The target was a hemerythrin-like domain-containing protein from Bacteroidota.

Target sequence: MKRTSQLLPVSREHHFGLLFCWKIRQGIKKSIAVERMLKYLKFFFDGHLKEHFADEERLLFTDRADTLVQAAISHHIALCREIESLLNSAGTVKPEQLGRLADKLDEHIRFEERTLFPHLEQVLPAGQLDVIGEKLHDHNRDVFIDIYPDEFWLNQSASL

Starting binder sequence: NFEDIYFQFYSETDSKNKEKKEVAFDSFIEVMDEIEDGAPVDDIEKVLDKAIKKLEKKGVNVKKFKKDTKKFIKELKEEEAQ

Every structure and outcome below was computed, and none was measured in an assay.

Round 1 applied Phe7Leu, Tyr10Leu and Ser15Arg to the starting binder, the first incumbent, and gave a large loss in predicted affinity. In the binder's first helix, Phe7 had lain against the target's Leu18, Leu19 and Trp22, and Tyr10 against Leu19. Its loop residue Ser15 had hydrogen-bonded to the target's Glu151. The variant could not be placed reliably, so the smaller leucines may have underfilled that hydrophobic surface, but the new contacts were unknown.

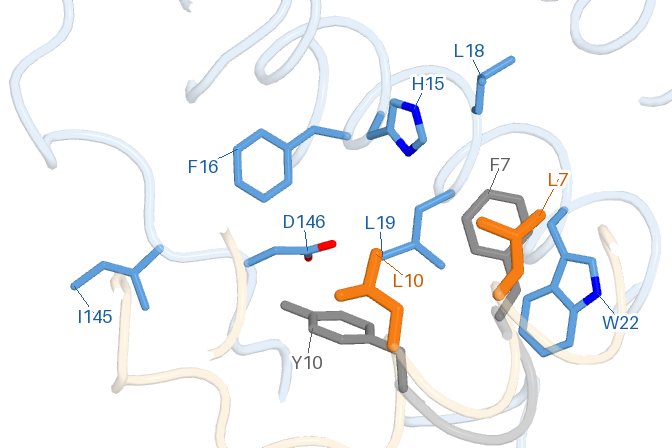
Phe7Leu and Tyr10Leu near the target's Leu18, Leu19 and Trp22, with old side chains gray, new ones orange and target residues blue. Only one of the repeated predictions is pictured each time, with dashes for its possible hydrogen bonds; the text follows the consensus of the predictions, so the two can differ.

In round 2, the Tyr10Ile, Ser11Leu and Phe28Ser form was predicted to perform far worse than the incumbent. The binder's Leu11 still met the target's Trp22, but Ile10 lost Leu19, and Ser28, in the second helix, lost His15. The binder shifted and made new contacts with the target's Trp22 and Asp142, which apparently could not compensate for two missing rings.

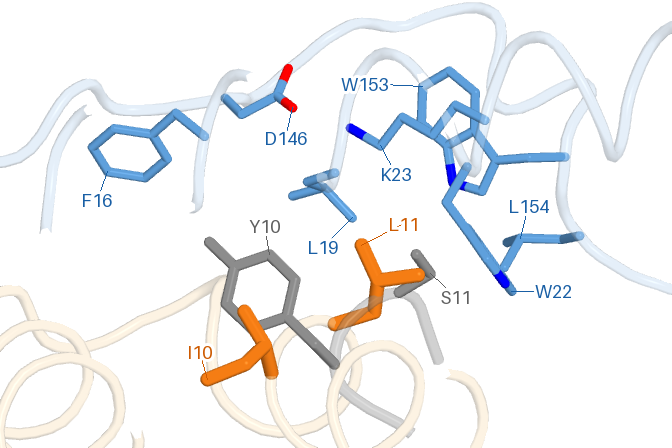
Ser11Leu and Tyr10Ile beside the target's Leu19 and Trp22.

Once Asp4Ala, Phe7Tyr and Glu12Thr were made in round 3, the modelled interaction was severely undermined. The binder's Asp4 and Glu12 had only grazed the target's Trp22 and Leu154, respectively. That cast suspicion on the hydroxyl added at position 7, facing target leucines, although no dependable pose emerged to check the idea.

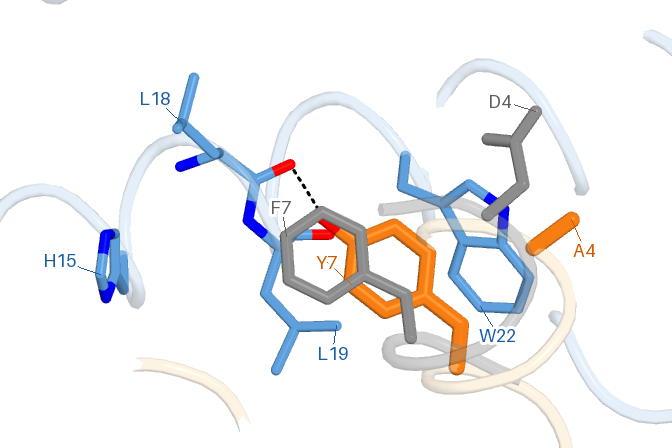
Phe7Tyr and Asp4Ala with the target's Leu18, Leu19 and Trp22.

Round 4 tried Asp4Tyr, Glu22Asp and Ile29Val, for a loss in computed affinity. The binder's Tyr4 now rested against the target's Trp22, while positions 22 and 29 had no persistent target contact before or after. The contacts did not explain the loss.

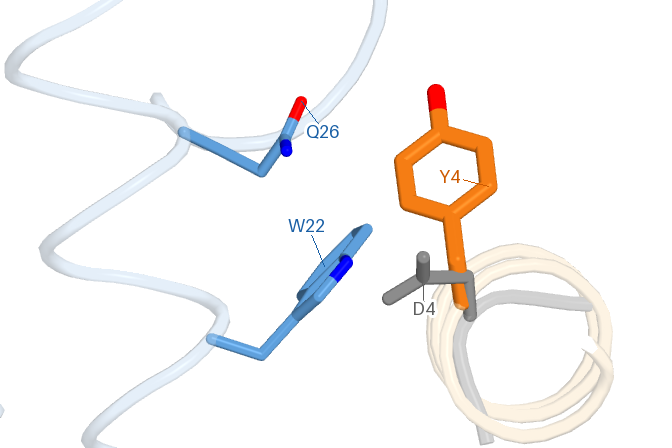
Asp4Tyr near the target's Trp22 and Gln26.

With Tyr10Gln, Asp26Tyr and Glu36Asp, round 5 performed far worse than the incumbent in the prediction. The binder's Gln10 lost the target's Leu19, and Tyr26 merely leaned on Arg12, where aspartate had formed a salt bridge. Asp36 gained a bridge to the target's Arg114, but the pose moved and the binder's Ser11 left Trp22. The losses plausibly outweighed the new charge pair.

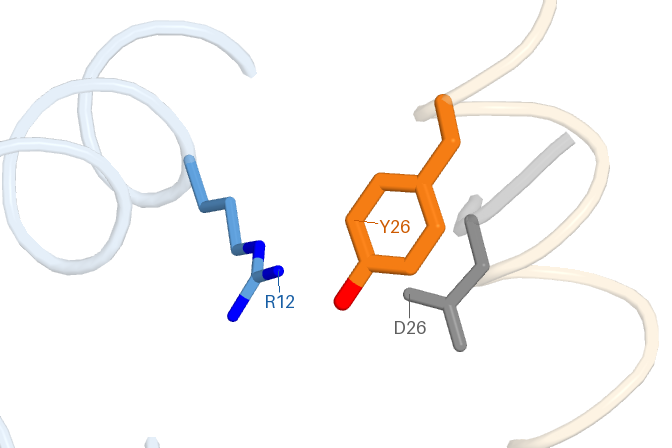
Asp26Tyr beside the target's Arg12.

Once Phe28Tyr was made in round 6, the predicted interaction was strengthened, and this variant became the incumbent. The binder's new ring kept its place against the target's His15, and Phe25 additionally reached the target's Leu8. This lone edit preserved the aromatic surface while adding a hydroxyl. Slightly different seating of the second helix might account for the gain.

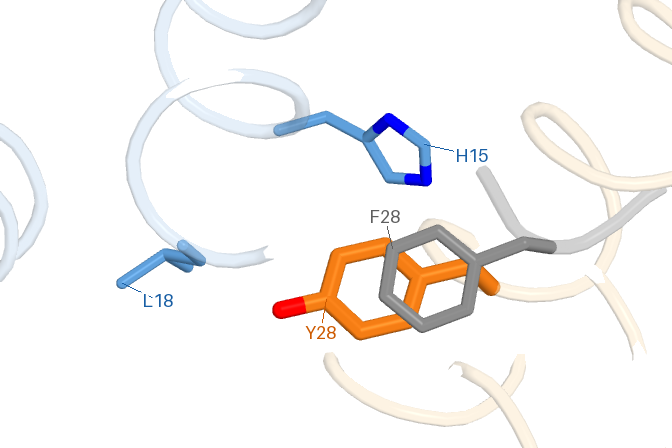
Phe28Tyr with the target's His15 and Leu18.

Round 7 combined Glu3Arg, Phe7Leu and Phe25Lys and brought a steep fall in predicted affinity. The binder's Glu3 had formed a salt bridge with the target's Arg110. Arginine there paired with Asp106 but sat near the target's Arg25 and Arg110, inviting repulsion. The binder's Leu7 no longer reached Leu18, and Lys25 kept only His15, giving up the target's Leu8, Ser11 and Arg12. The binder's Tyr6 and Tyr28 also lost their hold on His15.

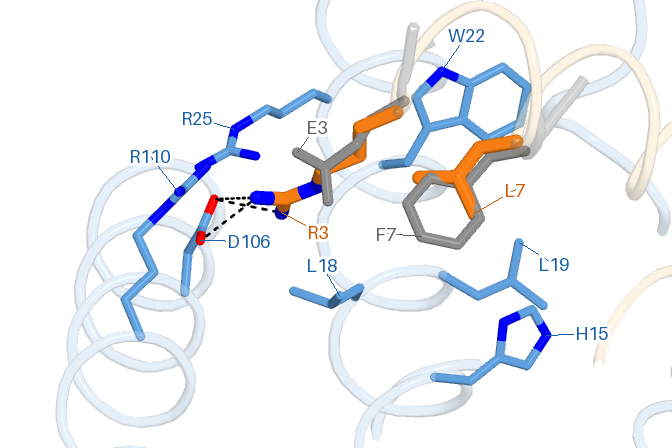
Phe7Leu and Glu3Arg among the target's Leu18, Trp22, Arg25, Asp106 and Arg110.

In round 8, the Glu12Arg, Glu36Ser and Asp37Met form was computed to perform much worse than the incumbent. Binder position 12 stayed peripheral. Ser36 traded a salt bridge with the target's Arg114 for a hydrogen bond to the Met1 backbone, while Met37 gave up its own bond to that backbone and lay against Lys2. The pose shifted, and the binder's Tyr6 and Tyr10 left His15. Removing two acids may have loosened an anchor on this basic region.

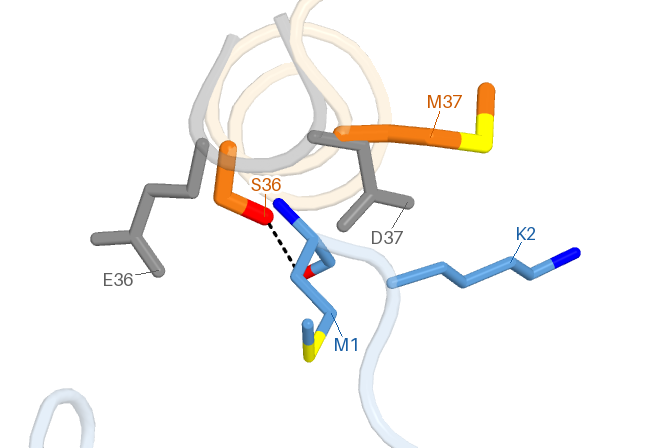
Glu36Ser and Asp37Met near the target's Met1 and Lys2, with the old binder laid onto the new pose.

Once Asp4Met, Phe25Thr and Glu36Asp were made in round 9, the modelled interaction was strengthened, and all three passed into the new incumbent. The binder's Met4 laid a flexible, nonpolar chain against the target's Trp22, and Asp36 kept the bridge to Arg114. Thr25 retained the target's Arg12 and His15 but released Leu8 and Ser11, while the binder's Ile29 gained Ser11 and Arg12. The smaller residue perhaps let its neighbour settle closer, though no edit was tested alone.

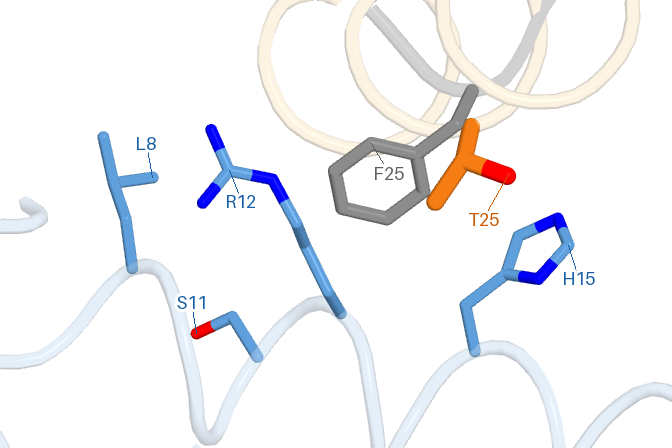
Phe25Thr with the target's Leu8, Ser11, Arg12 and His15.

Round 10 made only Phe7Met, at a large cost in predicted affinity. The binder's methionine touched the same target residues, Leu18, Leu19 and Trp22, and new contacts even appeared elsewhere. The contacts therefore did not explain the result. A reasonable inference was that phenylalanine's rigid, flat ring fitted this surface more closely than a flexible chain could.

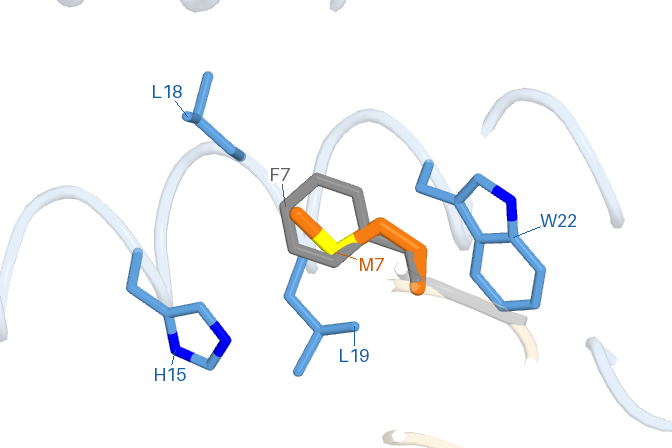
Phe7Met against the target's Leu18, Leu19 and Trp22.

The Asp26Ser, Ile29Val and Met32Asn form of round 11 was predicted to fall far below the incumbent. The binder's Ser26 reduced the salt bridge with the target's Arg12 to a hydrogen bond. Val29, one carbon shorter than isoleucine, only skimmed the target's Leu8 and Arg12, and Asn32 lost a faint contact with Arg110 and Arg114. Both charge pairing and packing seemed to suffer.

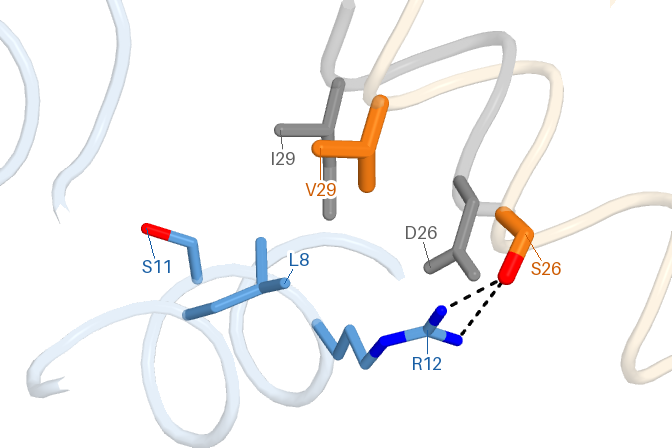
Ile29Val and Asp26Ser near the target's Leu8, Ser11 and Arg12.

Once Glu3Trp, Thr25Asn and Met32Glu were made in round 12, the computed interaction was badly undermined. The binder's Trp3 abandoned the Arg110 bridge for the target's Trp22, and Met4 lost that same partner, suggesting competition for one surface. The binder's Asn25 kept His15 and hydrogen-bonded to the target's Arg12 backbone, while Glu32 found no lasting partner.

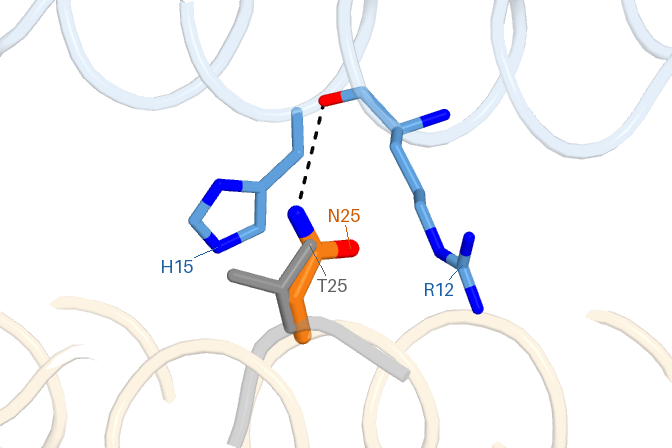
Thr25Asn beside the target's Arg12 and His15.

Round 13 introduced Glu3Tyr, Tyr10Asn and Ile29Leu, with a heavy loss in expected affinity. The edits removed the binder's acid opposite the target's Arg110 and its ring against His15 and Leu19, and reshaped the side chain facing Leu8, Ser11 and Arg12. With no trustworthy pose, their effects could not be separated.

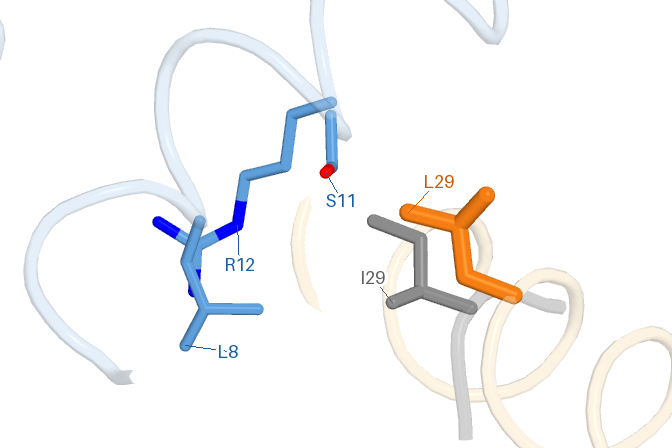
Ile29Leu with the target's Leu8, Ser11 and Arg12.

In round 14, the Met4Ile, Gln8Trp and Thr25Gln form performed far worse than the incumbent in the prediction. The binder's Met4 and Gln8 had both lain against the target's Trp22, and Thr25 against Arg12 and His15. Branching and added bulk might have crowded Trp22, but the variant's placement was too uncertain to tell.

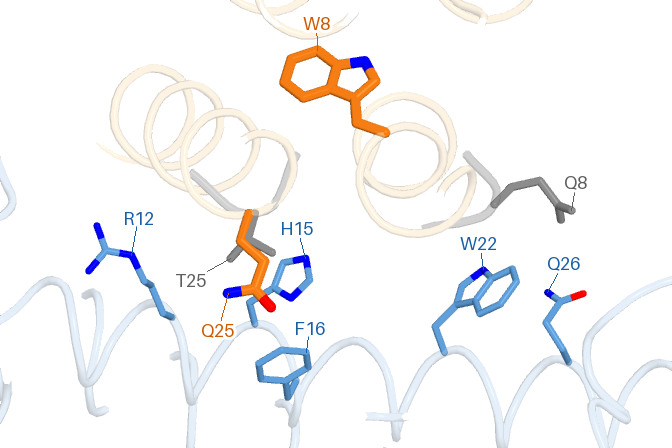
Thr25Gln and Gln8Trp near the target's Arg12, His15 and Trp22, with the variant laid onto the earlier design's pose.

Once Tyr10His was made in round 15, the predicted interaction was sharply weakened. The binder's tyrosine had spanned the target's His15 and Leu19, whereas the smaller, more polar histidine reached only His15. This single edit suggested that the position needed a large ring able to cover Leu19, consistent with the earlier losses involving leucine, isoleucine, glutamine and asparagine there.

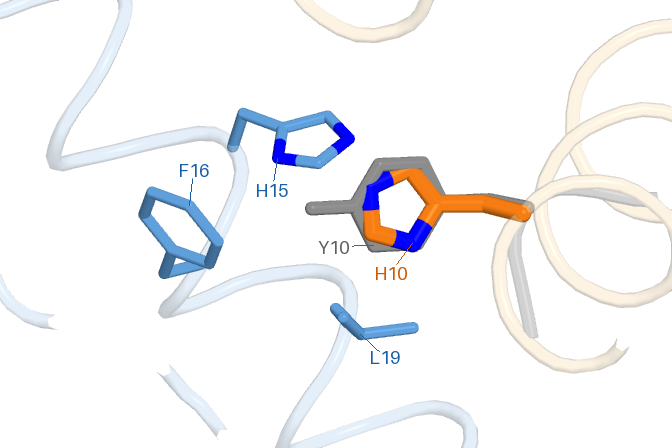
Tyr10His with the target's His15, Phe16 and Leu19.

Round 16 brought Asp14Lys, Thr25Ile and Val41Ala and a gain in predicted affinity, so the incumbent took all three. In the binder's loop, Lys14 formed a salt bridge with the target's Glu151, where aspartate had made no stable contact. Ile25 kept the target's Arg12 and His15 and extended its hydrocarbon surface to Phe16. The binder's Phe7 also gained His15, and Lys16 gained Ile147. Position 41, in the third helix, stayed clear of the target. The new bridge and fuller packing were both plausible contributors.

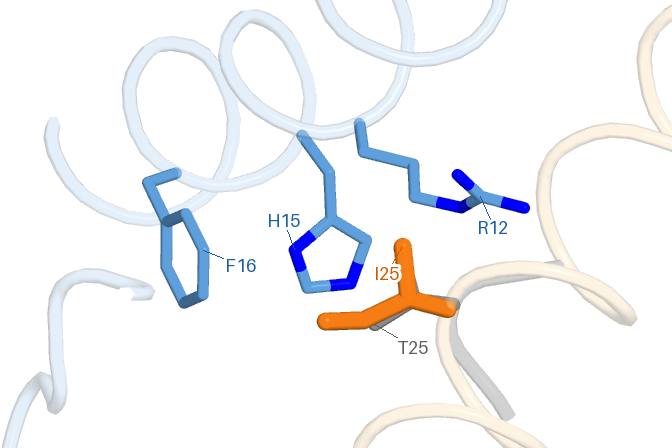
Thr25Ile against the target's Arg12, His15 and Phe16.

In round 17, the Phe7Ile, Gln8Leu and Asp26Arg form was predicted to perform far worse than the incumbent. The binder adopted a different pose. Its Ile7 kept only the target's Trp22, losing His15, Leu18 and Leu19, and Leu8 lost Trp22. Its Arg26 paired with the target's Asp142 instead of Arg12, as might follow from placing one positive charge opposite another.

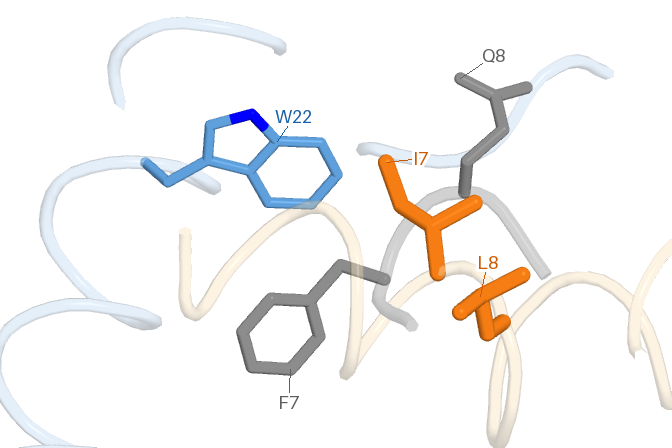
Phe7Ile and Gln8Leu near the target's Trp22, with the old binder laid onto the new pose.

The best design overall came from round 16 and carried Asp4Met, Asp14Lys, Phe25Ile, Phe28Tyr, Glu36Asp and Val41Ala. It was predicted to bind far better than the start, with a confidently modelled interface.

Final binder sequence: NFEMIYFQFYSETKSKNKEKKEVAIDSYIEVMDEIDDGAPADDIEKVLDKAIKKLEKKGVNVKKFKKDTKKFIKELKEEEAQ

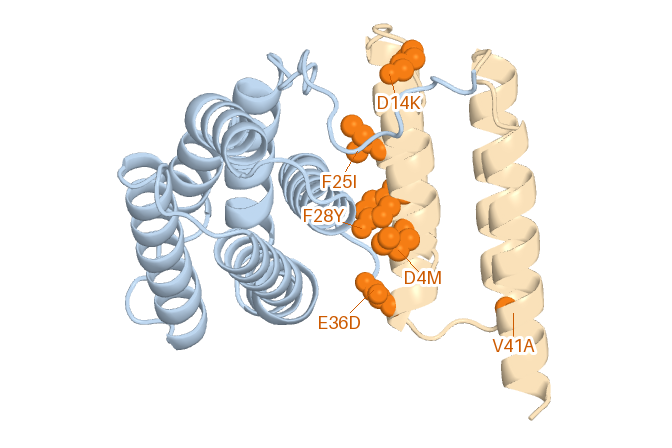
The whole final complex, with the target pale blue, the binder pale orange and side chains that differ from the start as orange spheres.

The predictions favored aromatic cover of the target's His15, Leu18, Leu19 and Trp22, supplied by the binder's Tyr6, Phe7, Tyr10 and Tyr28. Single edits supported phenylalanine at 7 and tyrosine at 10 and 28, the firmest evidence available. Around these rings, combined edits pointed to methionine at binder position 4 against the target's Trp22, a compact, branched side chain at 25 against Arg12 and His15, and isoleucine at 29 against Leu8, Ser11 and Arg12.

The predictions also favored complementary charges: acids at binder positions 3, 26 and 36 for the target's Arg110, Arg12 and Arg114, Asp37 for its Met1 backbone, and lysine at 14 for its Glu151. They argued against replacing the rings at 7 and 10 and, less directly, against removing those acids, facing target arginines with positive charge, adding large rings beside Trp22, or putting lysine or an amide at 25. A new contact alone was no assurance of a predicted gain.